How does an antibody grip a patch where greasy side chains lie among charges of both signs? On the bacterial esterase YbdB, the site spans strands and loops that mix leucine and aromatic rings with glutamate, lysine and arginine. Covering nonpolar surface is generally favorable, but a charge stripped of water needs a partner. All structures and binding effects here are computed estimates, untested by experiment.

Target: MTETDKPALLRHLNDLSRQTMLEWMGIEFIDVGEDFLLAKMPVRPQVHQPYGLLHGGASVALGESVGSTLSNHVLTDSGLMAVGTDITAHHLRPVFTGTVYCRAVLRRKGTSVHYTEMEVTDEKGRLVCAMSMGNMVVARKQAT

Starting antibody Fv: VH: EVQLLESGGGLVQPGGSLRLSCAASGFLSRIGGMNWVRQAPGKGLEWVSSIKTRIRLIYYADSVKGRFTISRDNSKNTLYLQMNSLRAEDTAVYYCAGTTDNDDDEVWGQGTTVTVSS VL: DIQMTQSPSSLSASVGDRVTITCRSSQRDNNDLNWYQQKPGKAPKLLIFVEPGRQSGVPSRFRGSGSETDFTLTISGLQPEDSATYYCQQEDAERSTFGGGTKVEIK

In silico complex, binder last:
């Protein structure tokens, strides 16, 4: 992927998020490469837990969104898709306001299984949530 | 326990180049964000550049964009600032600073002096 | 870049006095503003993190307050070791800006 392709790809990924949970949460994809994807999400009432902190589940939803989007992106034009099978999260730091960032890295691109790691950070780059997930690679006909 | 030490300062002519180093005495992987901050003689603090290690984002002050490049070598526990096309107004003490994952410590180096003069 | 207007540029006060330093940001909303102390010939030292509150380990005589665009650092009961220059800083993931500094001298 070239630098001239990146802006168009990011617009496409963000357009796919319209009228979905990702848009409602404010998730925006901001950088992409061959094996990584980066997004940001504002910490606002839509993603708060009852005491006003970023909801741990919102961190997981962010991680799964970025990880699965990456897992599917690397299968573009293959006739295949990736379906999430598991996600594990460790919540390490509270966040009250501002913006969080999630970077997903595809660690293994198997023919049947993808393994992806995701890290959520605050604006200072401190680790908020560490996650990993698996995706099963299936034929597109199975998704329909 | 992380300590930072800057080096690479010196006297350079306008238009010249210098590379500053910031050596860490601990694991750089535990530092979430690192910054270069400068202070001209008798002046205040000016942020120069930052790197957010875990998310691989790099930012520069407008005054240095296109001339300075921040980078990091984890195998050497070292942060770098490559300074090109230096101008007289770049004359300053340059500090590196880092924020740990615990937010218990914001760590600063002692500074290294860059003088840009004919 | 964000502009930070810090005042006064200098002040002179006696031990035991209460001093107030102000900082105004050109950018509204973010409460993530820091206060630093710098003594001559030394690197800056983080004192106060206004949001989400006061950091431990800072003497209780230092207090940060404010919101949106207007922030203050108050030193109640000024001590001789507080003679220094103080800077505010607004920081987010994309940029950081320091105020112009306030030199505090002991009379």

Binder residues are marked HC (heavy chain) or LC (light chain) and numbered sequentially along each chain; unmarked residues are the target's. Each step is compared with the template, the best design so far.

Problem: HC Ile55 rests against Leu38, Tyr101, Arg103 and Thr121, while LC Glu91 grazes Lys124. What follows from changing HC Ile55 to His and LC Glu91 to Trp?

Solution: Predicted binding is far weaker, and no reliable bound structure emerges. A polar ring may suit the Leu38 patch poorly, or tryptophan may be too bulky; the two effects cannot be separated.

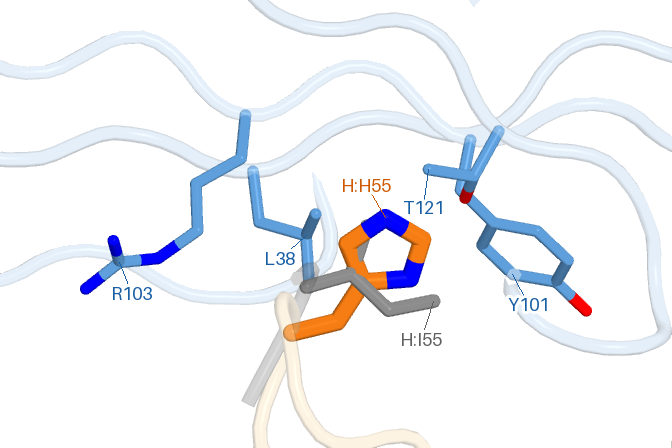
HC Ile55 to His beside Leu38, Tyr101, Arg103 and Thr121, with the old side chain gray, the new one orange and target residues blue. Only one of the repeated predictions is pictured each time, with dashes for its possible hydrogen bonds; only those that persist from model to model count as bonds in the text.

Problem: HC Gly32 brushes Lys124 and Gly125, and HC Asp101 hydrogen-bonds with Arg93 and the Leu127 backbone. How do HC Gly32 to Pro and HC Asp101 to Glu fare together?

Solution: Computed binding goes up, and both replacements enter the template. Proline lies against Gly125 and Arg126; glutamate keeps the hydrogen bonds and also meets Arg126. Elsewhere, LC Glu94 gains a salt bridge with Lys40. A stiffer loop or a longer reach could be responsible, but neither replacement earns the credit alone.

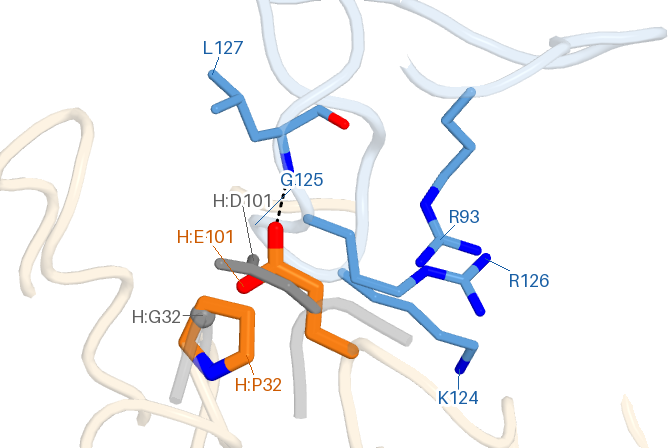
HC Gly32 to Pro and HC Asp101 to Glu, with Arg93 and the Lys124 to Leu127 stretch.

Problem: HC Gly33 shares a backbone-to-backbone hydrogen bond with Lys124. What about HC Gly33 to Asp?

Solution: Predicted affinity falls. Aspartate touches Lys124, and both it and HC Arg54 hydrogen-bond to the Gly125 backbone, but the original bond disappears, as does HC Lys52's packing on Lys124. Glycine probably permits a close approach that a side chain disturbs.

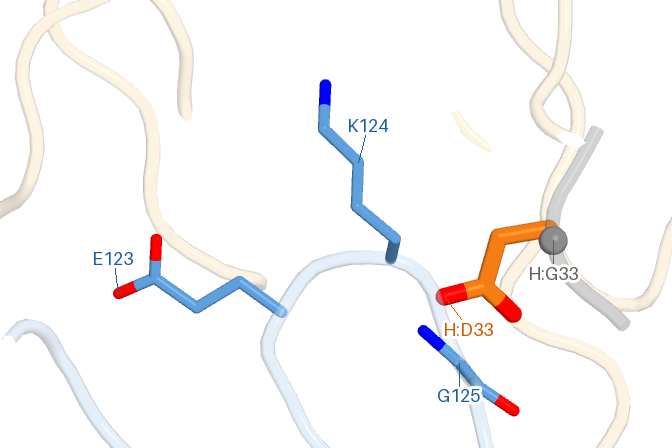
HC Gly33 to Asp near Glu123, Lys124 and Gly125.

Problem: HC Thr100 only skims Arg126. What does HC Thr100 to Val do?

Solution: Computed binding holds about level, so the template stays. The similarly shaped valine skims Arg126 too, suggesting the hydroxyl contributes little. HC Lys52 gains contact with Glu123, while LC Glu91 sits close to that same negative charge.

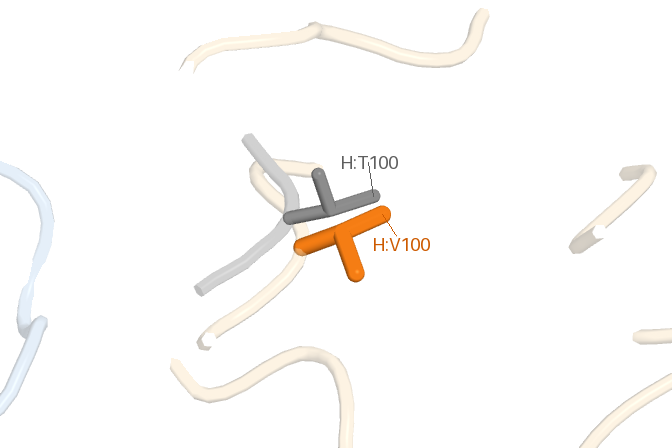
HC Thr100 to Val, with no target residue near enough to draw.

Problem: Return to HC Ile55, on Leu38, Tyr101, Arg103 and Thr121. What happens with HC Ile55 to Val?

Solution: Predicted affinity hardly moves, and isoleucine is kept. Valine reaches the same partners, and HC Lys52 picks up Gly125. A slightly smaller branched hydrocarbon apparently serves as well.

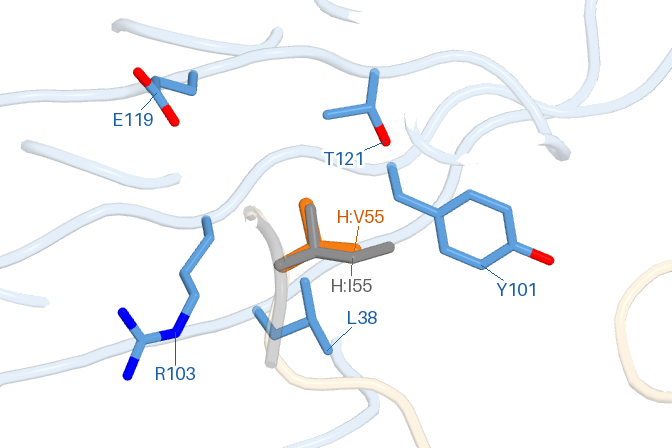
HC Ile55 to Val among Leu38, Tyr101, Arg103, Glu119 and Thr121.

Problem: HC Arg54 forms a salt bridge with Glu119 and lies across Thr121 and Leu127. HC Arg56 presses against the like-charged Arg103. What comes of HC Arg54 to Ser with HC Arg56 to Glu?

Solution: The modelled interface deteriorates sharply, leaving no trustworthy placement. Glutamate ought to complement Arg103, so suspicion falls on serine, which has neither arginine's charge nor its reach. The paired change cannot prove this.

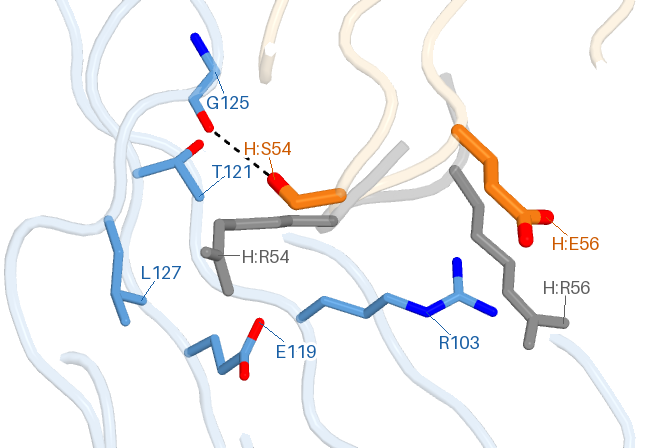
HC Arg54 to Ser and HC Arg56 to Glu, with Arg103, Glu119, Thr121, Gly125 and Leu127.

Problem: HC Pro32 sits against Gly125 and Arg126. Where does HC Pro32 to Leu lead?

Solution: Computed binding drops steeply, and the antibody finds no convincing position. Leucine may crowd the target's loop, and it gives up proline's backbone constraint.

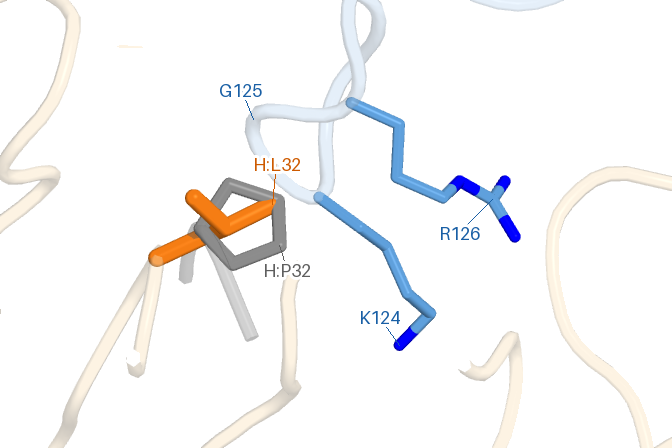
HC Pro32 to Leu beside Lys124, Gly125 and Arg126.

Problem: HC Asn102 makes glancing contact with Arg93. How does HC Asn102 to His compare?

Solution: Predicted binding is essentially unchanged, and the template stands. Histidine has no lasting target contact, so this position seems peripheral.

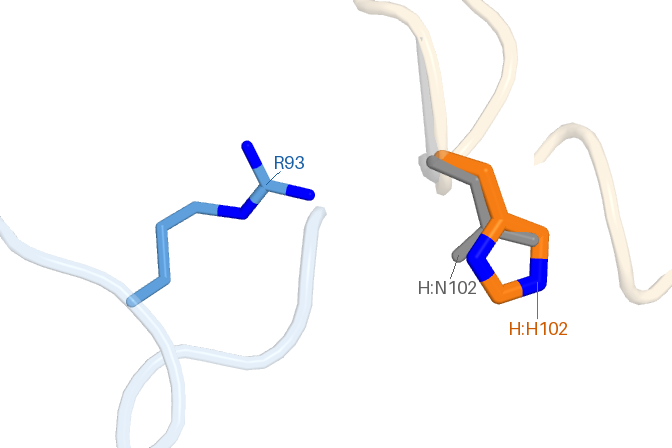
HC Asn102 to His near Arg93.

Problem: HC Pro32 meets Gly125 and Arg126, and HC Leu57 covers Leu38 and Tyr101. What results from HC Pro32 to Thr plus HC Leu57 to Arg?

Solution: This pair is expected to hurt. Arginine keeps Leu38 and forms a salt bridge with Asp31 but leaves Tyr101, while threonine loses steady contact. The antibody shifts: HC Glu101 gives up its bonds to Arg93 and Leu127, and HC Asp103 takes up Arg126 and Leu127. The new salt bridge apparently cannot offset the rearrangement, which either replacement could cause.

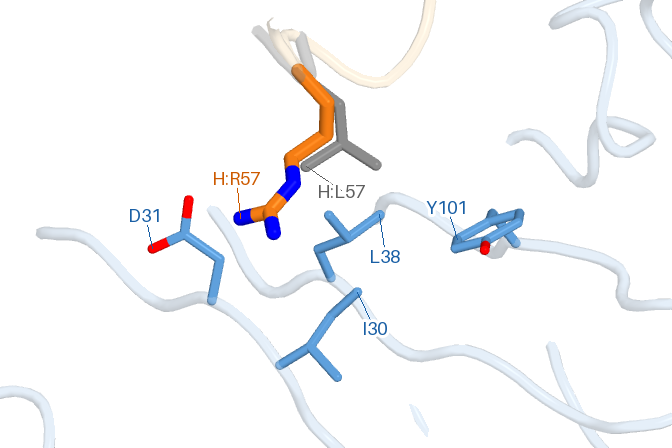
HC Leu57 to Arg with Ile30, Asp31, Leu38 and Tyr101.

Problem: LC Glu91 lightly touches Glu123 and Lys124. What is the effect of LC Glu91 to Leu?

Solution: Predicted binding is weaker. Leucine retains only a faint contact with Glu123. Such sparse contacts explain little, though losing an attraction to Lys124 is plausible.

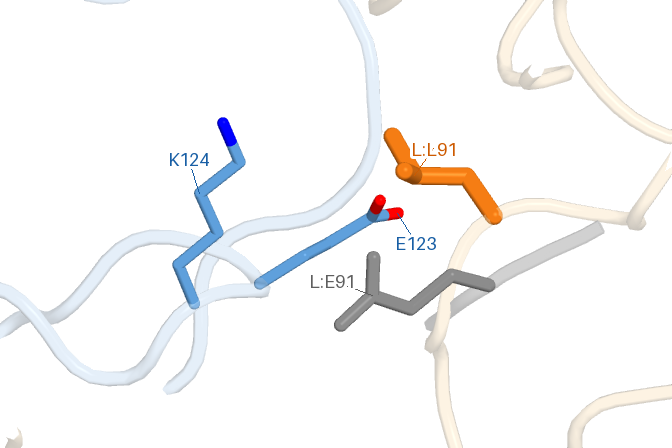
LC Glu91 to Leu beside Glu123 and Lys124.

Problem: HC Ile55 still nestles among Leu38, Tyr101, Arg103 and Thr121. With both a charge and hydrocarbon nearby, how does HC Ile55 to Asp fare?

Solution: Computed binding goes down. Aspartate hydrogen-bonds to Thr121 but loses the packing and forms no salt bridge with Arg103; HC Lys52 also leaves Lys124. Since valine is tolerated, nonpolar coverage seems to be what counts here.

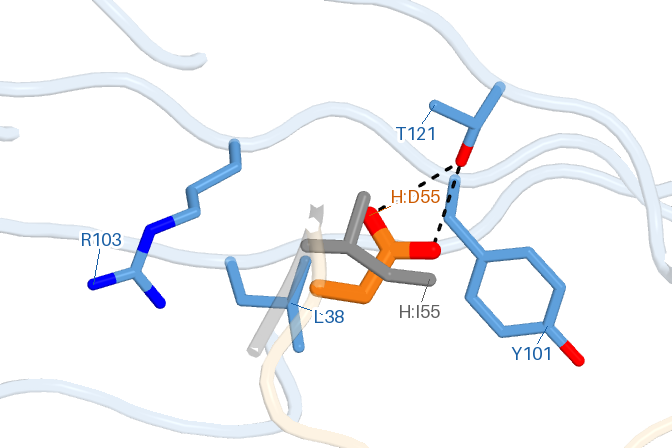
HC Ile55 to Asp amid Leu38, Tyr101, Arg103 and Thr121.

Problem: HC Leu57 lies on Leu38 and Tyr101. What should we make of HC Leu57 to Asp?

Solution: Predicted affinity plunges, with no dependable complex to inspect. A short, charged side chain probably covers these residues poorly, and the nearby Asp31 may repel it.

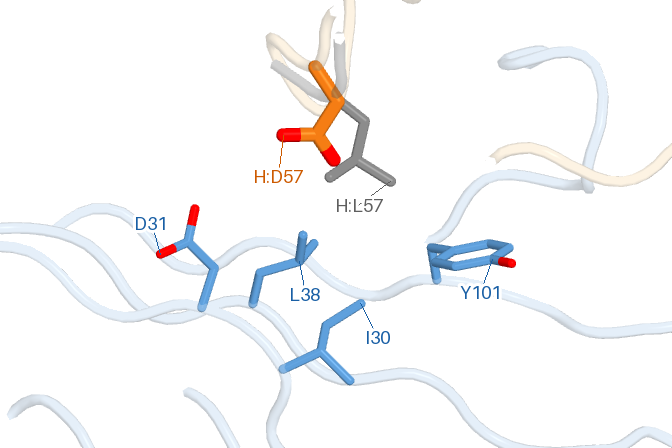
HC Leu57 to Asp facing Ile30, Asp31, Leu38 and Tyr101.

Problem: HC Arg54 engages Glu119, Thr121 and Leu127, while HC Leu57 engages Leu38 and Tyr101. What happens on changing HC Arg54 to Thr and HC Leu57 to Ile?

Solution: Modelled binding is much weaker, and the arrangement of the complex becomes uncertain. Isoleucine preserves nonpolar character, so the lost arginine is the likelier cause, as in the serine step. Altered branching at HC 57 could still contribute.

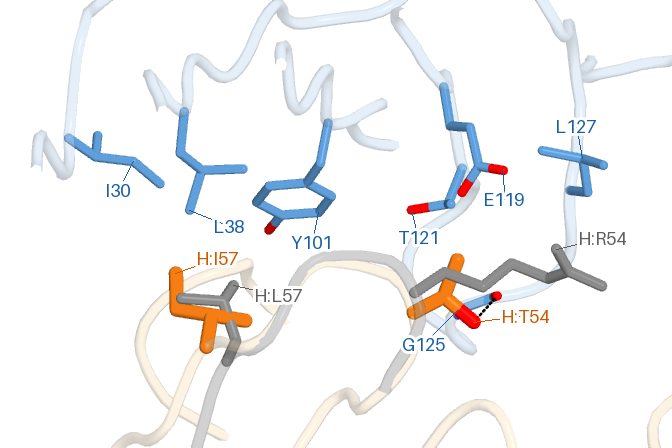
HC Arg54 to Thr and HC Leu57 to Ile, with Ile30, Leu38, Tyr101, Glu119, Thr121, Gly125 and Leu127.

Problem: LC Asp92 sits at the fringe of Tyr101 and Glu123. What does LC Asp92 to Ser bring?

Solution: The modelled interface improves, and serine joins the template. It merely brushes Glu123, but LC Ala93 gains a backbone hydrogen bond to that residue and LC Glu94 settles against Tyr101. Removing a negative charge near Glu123 probably lets the loop approach.

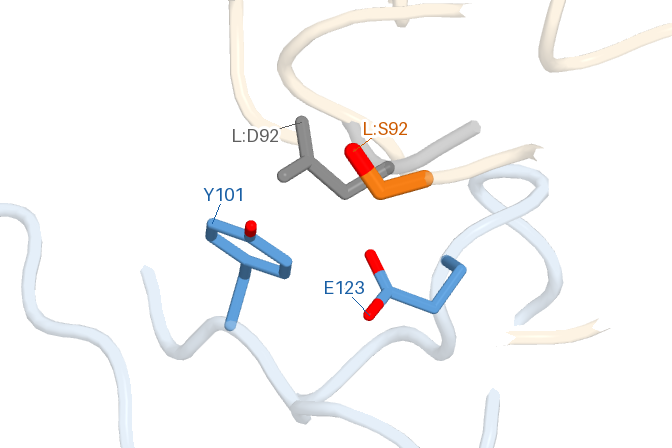
LC Asp92 to Ser near Tyr101 and Glu123.

Problem: HC Thr100 remains at the edge of Arg126. How does HC Thr100 to Asn turn out?

Solution: The replacement is expected to help and is carried forward. Asparagine makes no steady target contact, and HC Pro32 loses its packing on Arg126, so the contacts do not explain the gain. Threonine and valine both branch next to the backbone; asparagine, which does not, might better suit the loop's shape.

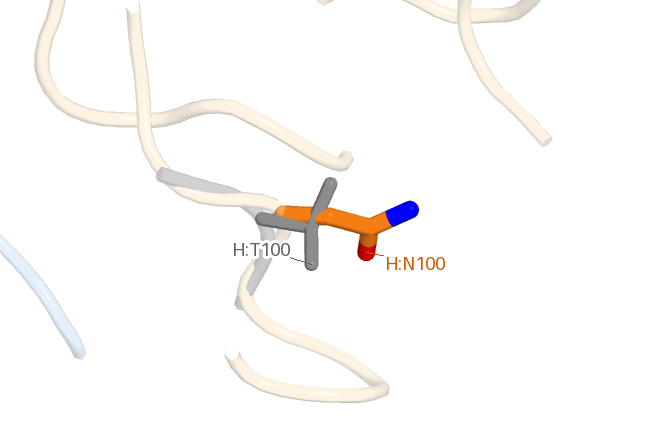
HC Thr100 to Asn, with no target residue close enough to show.

Problem: LC Asn31 grazes Gly98, Thr99 and Glu123. What follows from LC Asn31 to Lys?

Solution: Computed binding stays much the same, and asparagine remains. Lysine finds no stable partner, not even Glu123, and presumably stays in water.

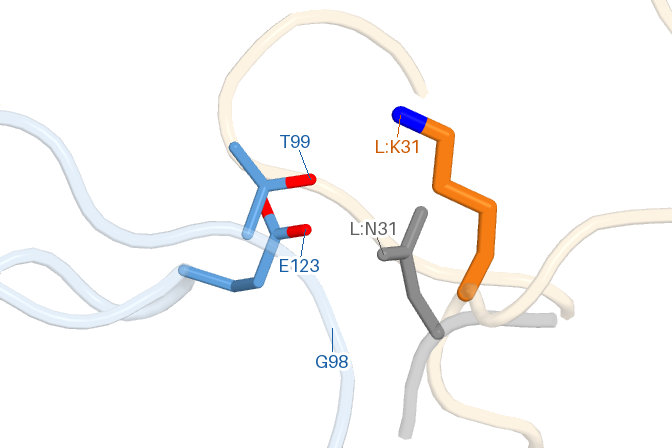
LC Asn31 to Lys near Gly98, Thr99 and Glu123.

The best design overall carries HC Gly32 to Pro, HC Thr100 to Asn, HC Asp101 to Glu and LC Asp92 to Ser. Its predicted binding is far stronger than the starting antibody's, and its interface is modelled with confidence.

Final design: VH: EVQLLESGGGLVQPGGSLRLSCAASGFLSRIPGMNWVRQAPGKGLEWVSSIKTRIRLIYYADSVKGRFTISRDNSKNTLYLQMNSLRAEDTAVYYCAGTNENDDDEVWGQGTTVTVSS VL: DIQMTQSPSSLSASVGDRVTITCRSSQRDNNDLNWYQQKPGKAPKLLIFVEPGRQSGVPSRFRGSGSETDFTLTISGLQPEDSATYYCQQESAERSTFGGGTKVEIK

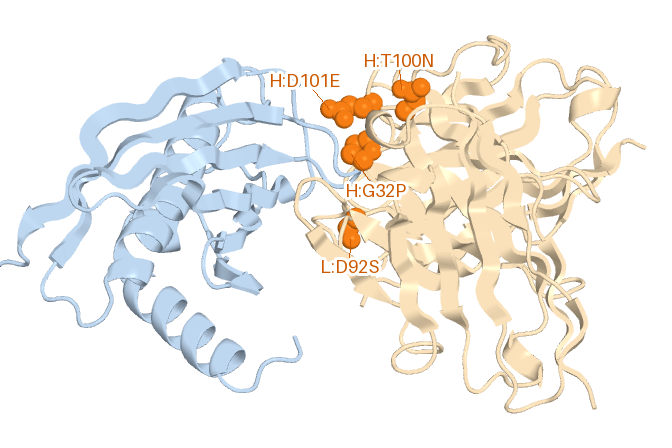
The whole final complex, with the target pale blue, the binder pale orange and side chains that differ from the start as orange spheres.

What, then, does YbdB want? On the strands, the predictions favor nonpolar cover for Leu38 and Tyr101, with isoleucine or valine at HC 55 and leucine at HC 57. They also favor arginine at HC 54, reaching across Thr121 and Leu127 to Glu119, although it is only ever replaced alongside another residue.

Along the Lys124 loop, they favor compact proline and glycine at HC 32 and 33, and a small neutral residue at LC 92 beside Glu123. Acids belong opposite the target's positive charges: in the final model, HC Glu101 lies on Arg126, HC Asp104 pairs with Arg93 and Arg126, LC Glu91 with Lys124, and LC Glu94 with Lys40. Asparagine is preferred at HC 100, perhaps indirectly, while HC 102 and LC 31 tolerate the alternatives tried.

The predictions argue against acids on the nonpolar patch, leucine at HC 32, aspartate at HC 33, a short side chain at HC 54 and a greasy one at LC 91. A new hydrogen bond or salt bridge is not expected to help if it costs the surrounding fit.